The target is a DUF2508 family protein from Tissierellia.

Target sequence: MANIIASKFKGEEKTEEQEIIESLRKAEREWKDKEEYFQYVTEPDLIDYAIYQLEASKIKYMYLLKKVKEIK

Starting minibinder: MSEREELEERLERLEEQLEQYEEMLEERREMYAEITEEIEEGPSPELLELQERIMEIIFAIEYIIFVLKRAIAGVKEELQ

Predicted starting complex, target first:
């Protein structure tokens, strides 16, 4: 039992490169989710908020993409 | 508020945002042109970094304008 638990934790340790790549994938999903939200937002008062979310999510994605491209 | 009134209010808000972003884009394009002229007279790492940063901002604004124009077209189609 203890060996199974230790093996599970070893399999969960990630390199810095893997963490950045996973963050990029997450950021891409979040950006696409914000694009969809903006397309269907019906409340006029929420349009400004949706635009800020689009800007933030795209900037985060582009930053992480740049970091991934720097991996050798 | 009726569905038509909600669409008209949404359209008005979208068009206000579009106007603001188009003005921002024009301002940034003017800055880019001015910096490009300075670089032609005497490049420096600082001017090149500033030029690159402004271009990144222009691309971000252009993306939002594209999204806004698509949303406006959709609302206008619904109001038809």
């Amino acid at each position: 039992m203890a060996n199974i638990i230790a093996s599970k934790f070893k399999g969960e340790e990630k390199t810095e490169e893997q963490e950045i790549i996973e963050s990029l994938r997450k950021a891409e999903r979040e950006w696409k989710d914000k694009e969809e939200y903006f397309q269907y937002v019906t409340e006029p008062d929420l349009i400004d908020y949706a635009i800020y979310q689009l800007e933030a999510s795209k900037i985060k994605y582009m930053y992480l993409l740049k970091k991934v491209k720097e991996i050798k | 508020m009726s569905e038509r009134e909600e669409l008209e209010e949404r359209l008005e808000r979208l068009e206000e945002q579009l106007e603001q972003y188009e003005e921002m884009l024009e301002e940034r394009r003017e800055m880019y042109a001015e910096i490009t002229e300075e670089i032609e007279e005497g490049p420096s790492p600082e001017l090149l970094e500033l030029q690159e940063r402004i271009m990144e901002i222009i691309f971000a604004i252009e993306y939002i304008i594209f999204v806004l124009k698509r949303a406006i077209a959709g609302v206008k189609e619904e109001l038809q």

All structures and outcomes described here were computed rather than measured, with each design judged at its predicted interface.

The first mutant carried V67K in the binder's second helix. The starting design had no reliable placement on the target, so V67 had no known partner. In silico, affinity declined, and the starting design remained the current lead. The mutant could not be placed reliably either, leaving no contacts to explain the drop.

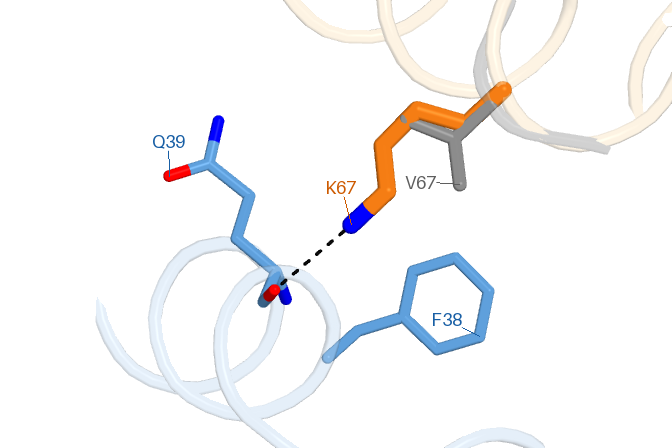
V67K near the target's F38 and Q39, with the old binder laid onto the new pose, the old side chain in gray, the new one in orange and target residues in blue. Each close-up shows one of several predicted models, with close polar atoms joined by dashes; the text counts only contacts that most of the models share.

E6K reversed a charge in the binder's first helix, again at a residue with no assignable contacts. On this prediction, binding became much stronger, and the mutant became the current lead. The binder now settled into a defined pose, although K6 only grazed the target's P44. That proline lies among the target's acidic E43, D45 and D48, so the gain probably came from replacing repulsion with attraction.

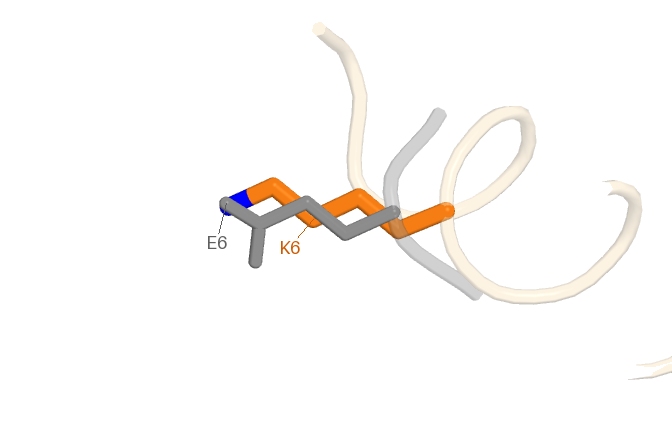
E6K, with no target residue near enough to be drawn.

R10K and Y63K came together. R10, in the first helix, had rested against the target's I47. Y63, in the second, had hydrogen-bonded to the target's W31 and E35 while lying against W31, L54 and K58. Modelled affinity fell far below that of the current lead, and both substitutions were dropped. The pose was no longer dependable. I suspect Y63K, since lysine cannot reproduce a broad ring tipped with a hydroxyl, but the two were not tested separately.

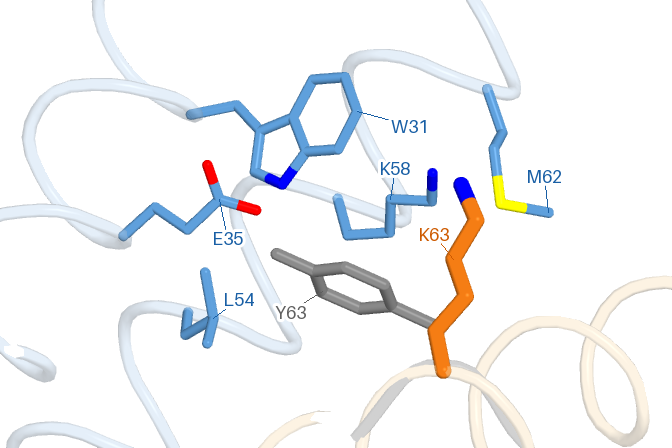
Y63K laid onto the earlier design's pose, with the target's W31, E35, L54, K58 and M62.

Q17N shortened a first-helix side chain that had touched and hydrogen-bonded to the target's D48. All told, the mutant was predicted to bind more strongly, and it took over as the current lead. N17 kept the hydrogen bond and now leaned on the target's I51. The shorter amide may have made the same polar contact with less flexibility to give up.

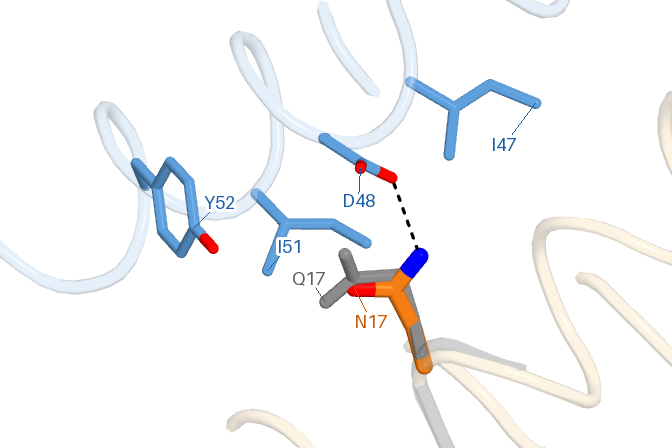
Q17N beside the target's I47, D48, I51 and Y52.

I64V removed one carbon from a second-helix residue that had sat against the target's L54 and E55. Computed binding was weaker, so I64 stayed. Valine reached E55 but not L54, and the binder's L14 also lost touch with the target's I47. The smaller side chain seems to have underfilled its site and loosened the packing nearby.

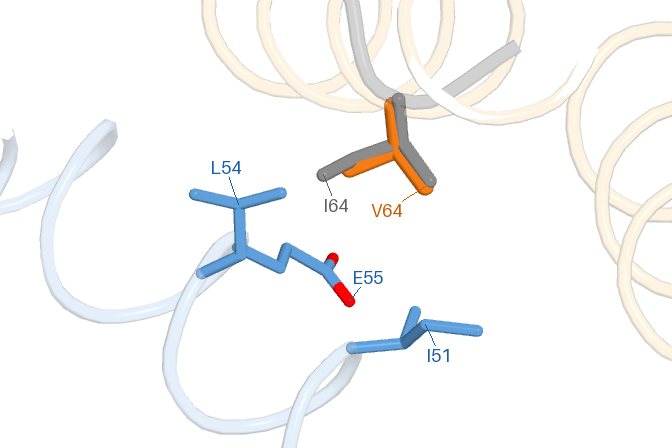
I64V with the target's I51, L54 and E55.

The next mutant combined E56D and L68Q in the second helix, where E56 had formed a salt bridge with the target's K66 and L68 had lain against the target's I51. In silico, affinity dropped sharply relative to the current lead, and neither substitution was kept. No trustworthy pose remained. A polar amide facing an isoleucine is a plausible cause, although the shorter reach of aspartate could also have contributed.

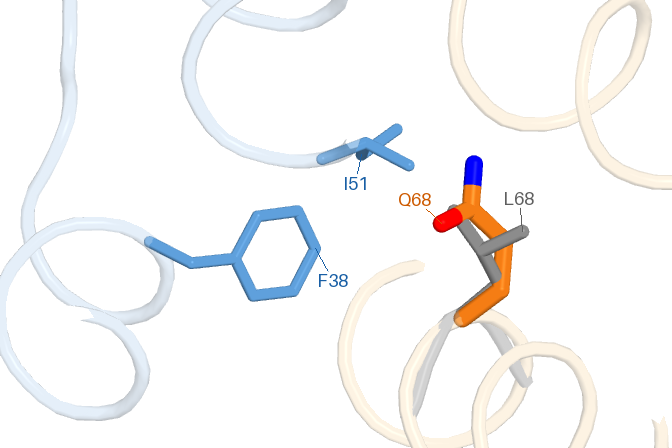
L68Q laid onto the earlier design's pose, with the target's F38 and I51.

R10M replaced the arginine that rested on the target's I47. The model had this mutant holding the target more tightly, and it became the current lead, now carrying E6K, Q17N and R10M. M10 spread across the target's T42, P44 and I47, and the binder's K6 gained a salt bridge to the target's E43. A flexible, uncharged side chain probably suited this largely nonpolar spot, where a loop runs into a helix, better than a charged one.

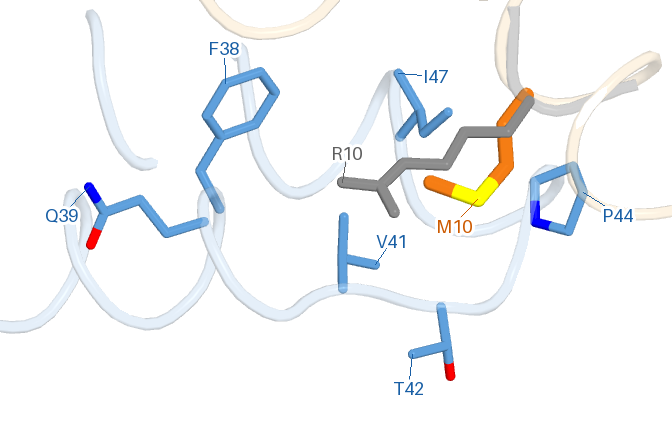
R10M among the target's F38, Q39, V41, T42, P44 and I47.

E9K and M10E changed neighboring binder residues. E9 had touched the target's P44, close to the like charge of D45, while M10 had covered the patch just described. Predicted affinity was far lower than the current lead's, and the pair was discarded. The binder again lacked a credible pose. Lysine at 9 might be expected to relieve repulsion, so a carboxylate on the nonpolar patch is the likelier culprit, though this mutant could not separate the two.

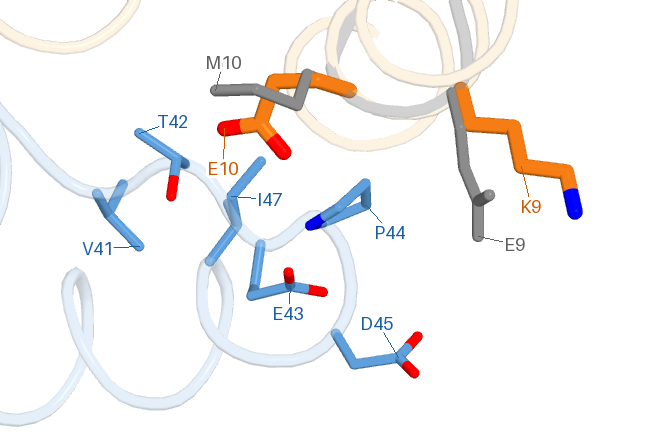
M10E and E9K laid onto the earlier design's pose, with the target's V41, T42, E43, P44, D45 and I47.

E49D shortened a second-helix glutamate that had no persistent contact with the target. All told, modelled binding was essentially no different, and the current lead stood. D49 found no lasting partner either, so keeping the charge at the fringe of the interface presumably changed little.

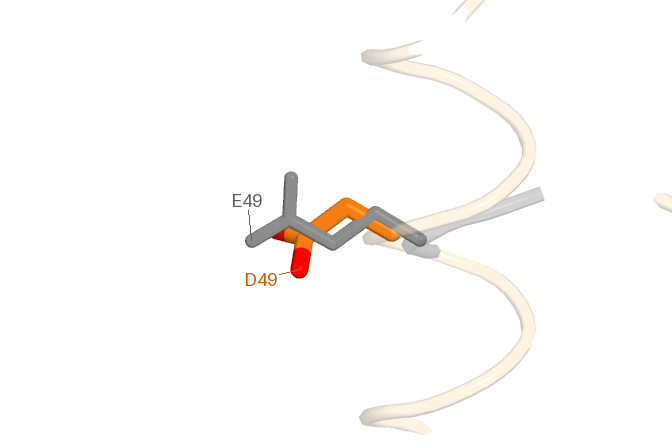
E49D, with no target residue within drawing range.

K6N and E52H each replaced a binder residue engaged in a salt bridge, K6 with the target's E43 and E52 with the target's K66. On this prediction, binding weakened, and neither was carried forward. N6 hydrogen-bonded to the backbone of the target's T42 and touched P44, while H52 hydrogen-bonded to K66. Neutral hydrogen bonds were apparently poor substitutes for charge pairs, but I cannot say how the loss was shared between the sites.

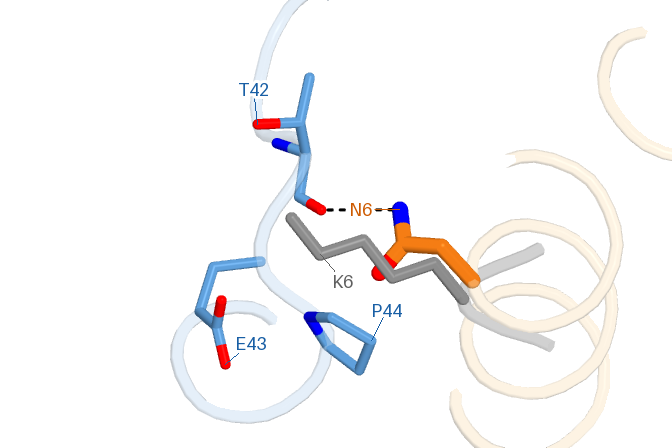
K6N next to the target's T42, E43 and P44.

F59D put an acid in place of a second-helix aromatic ring that had no stable hold on the target. The mutant was computed to bind about as tightly as the current lead, and F59 was retained. D59 just brushed the target's M62. That so drastic a change mattered so little suggests a peripheral position.

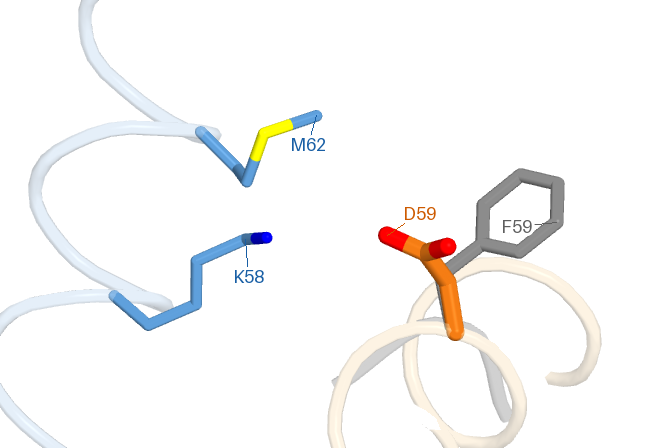
F59D near the target's K58 and M62.

E56I and I61K were made together in the second helix. E56 had been paired with the target's K66, whereas I61 had no regular contact. Predicted affinity was higher, and this mutant became the current lead. I56 gave up the salt bridge and settled against the target's M62, while K61 formed a new bridge to the target's E55. The binder's F59 now met M62 as well, and its I64 reached the target's I51. Against that, its N17 slipped off I51 and its E52 came near the like-charged E70 of the target. Nonpolar cover for a methionine and a counter-charge for a glutamate both make chemical sense, but neither substitution can take the credit alone.

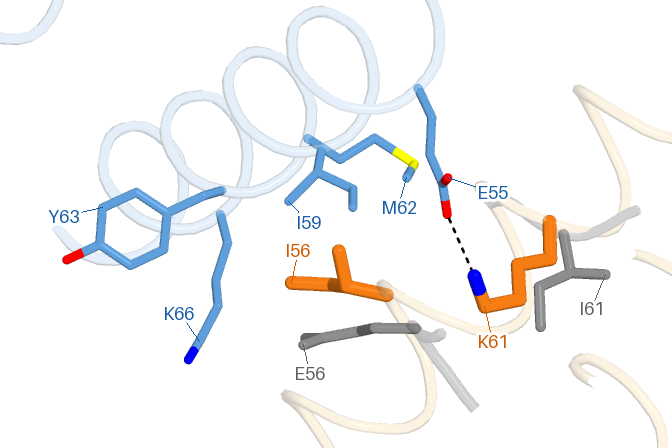
E56I and I61K with the target's E55, I59, M62, Y63 and K66.

I64V was then tried in this background, where I64 touched the target's I51, L54 and E55. All told, the mutant was predicted to bind far more weakly, and isoleucine was kept. V64 held only E55, and the return of the binder's N17 to I51 did not compensate. The penalty exceeded the earlier one, perhaps because isoleucine now had more nonpolar packing to lose.

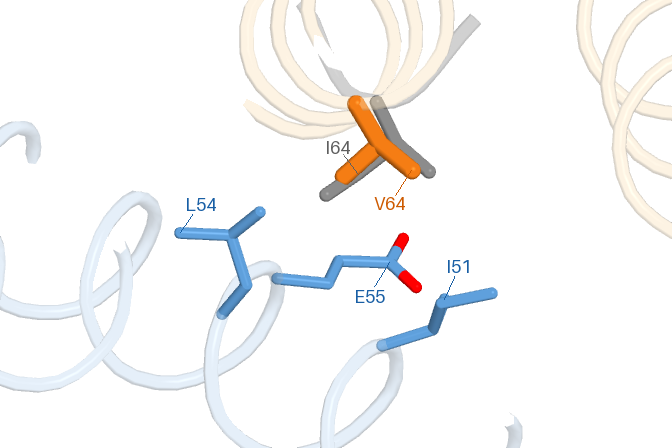
I64V in the newer background, with the target's I51, L54 and E55.

E16R reversed the charge of a first-helix residue with no consistent target partner. On this prediction, binding was about unchanged, so the current lead stayed. R16 formed a salt bridge with the target's D48, but the binder's R13 lost its own bridge to that residue. Likewise, the binder's N17 gained contact with the target's I51 as its I64 lost it. The contacts seem to have been traded rather than added.

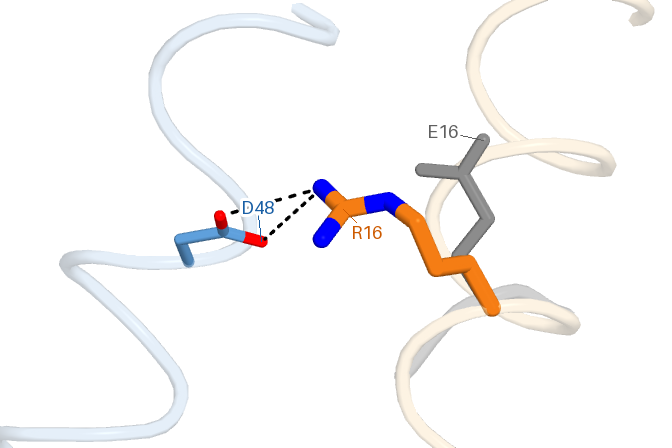
E16R and the target's D48.

F59D was also revisited, with F59 now lying against the target's M62. In silico, affinity was on par with the current lead, and the substitution was not taken up. D59 still touched M62. Elsewhere, the binder's E49 gained a salt bridge to the target's K66, and its R13 lost one to the target's D45. As before, the ring appeared dispensable.

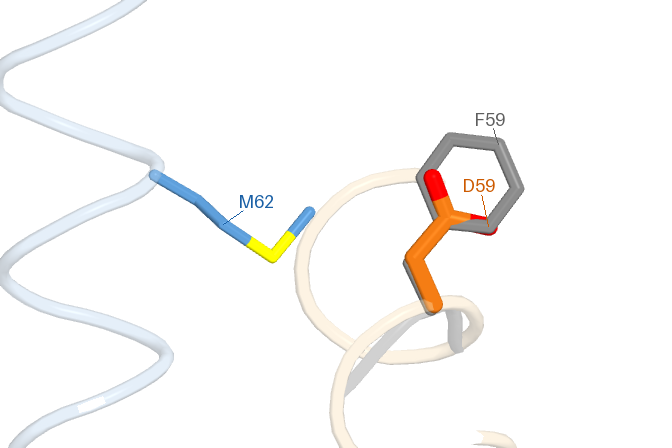
F59D in the newer background, beside the target's M62.

E9P and E52D altered one acid in each binder helix. E9 had touched the target's P44 near D45, and E52 had lain along the target's K66 in a salt bridge, close to E70. The modelled grip on the target was about equally tight, and the current lead was unchanged. P9 kept the P44 contact and D52 kept the bridge, with both like-charge approaches gone. The binder's E49 again paired with K66, while its R13 lost D45. Any relief from repulsion may have been offset by that loss or by proline straining the helix.

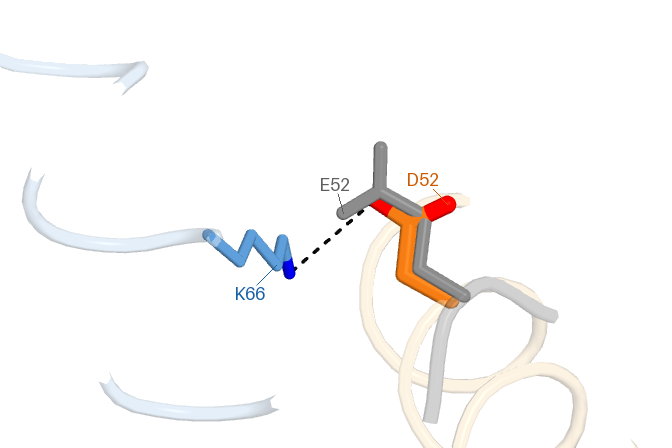
E52D with the target's K66.

The best design overall was therefore the one carrying E6K, R10M, Q17N, E56I and I61K. It had a confidently modelled interface and was predicted to bind far better than the starting design.

Best design: MSEREKLEEMLERLEENLEQYEEMLEERREMYAEITEEIEEGPSPELLELQERIMIIIFAKEYIIFVLKRAIAGVKEELQ

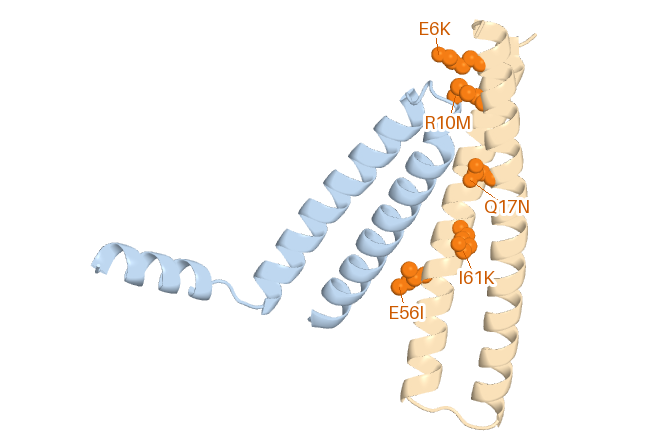
The whole final complex, with the target in pale blue, the binder in pale orange and side chains that differ from the start as orange spheres.

For this target, the predictions favor a nonpolar core edged with complementary charges. On the binder's first helix, they favor lysine at 6 by the target's E43, and methionine at 10 over the target's V41, T42, P44 and I47. A short amide at 17 suited the target's D48. The binder's R13 paired with D45 and D48, L14 covered F38 and I47, and Y21 met I51 and E55, though those binder positions were never varied.

On the second helix, the clearest preference was for isoleucine at 64, filling the space by the target's I51, L54 and E55. The predictions also support keeping tyrosine at 63 against the target's W31, E35, L54 and K58, leucine at 68 on I51, and an acid at 52 for K66, although that evidence came from double mutants. The same caveat applies to isoleucine at 56 for the target's M62 and lysine at 61 for its E55. The binder's V67 and A71 completed the cover of the target's F38, while positions 16, 49 and 59 tolerated the changes tried. The predictions argue against an acid at 6, a smaller residue at 64 and, less certainly, charged or strongly polar replacements at 10, 63, 67 and 68.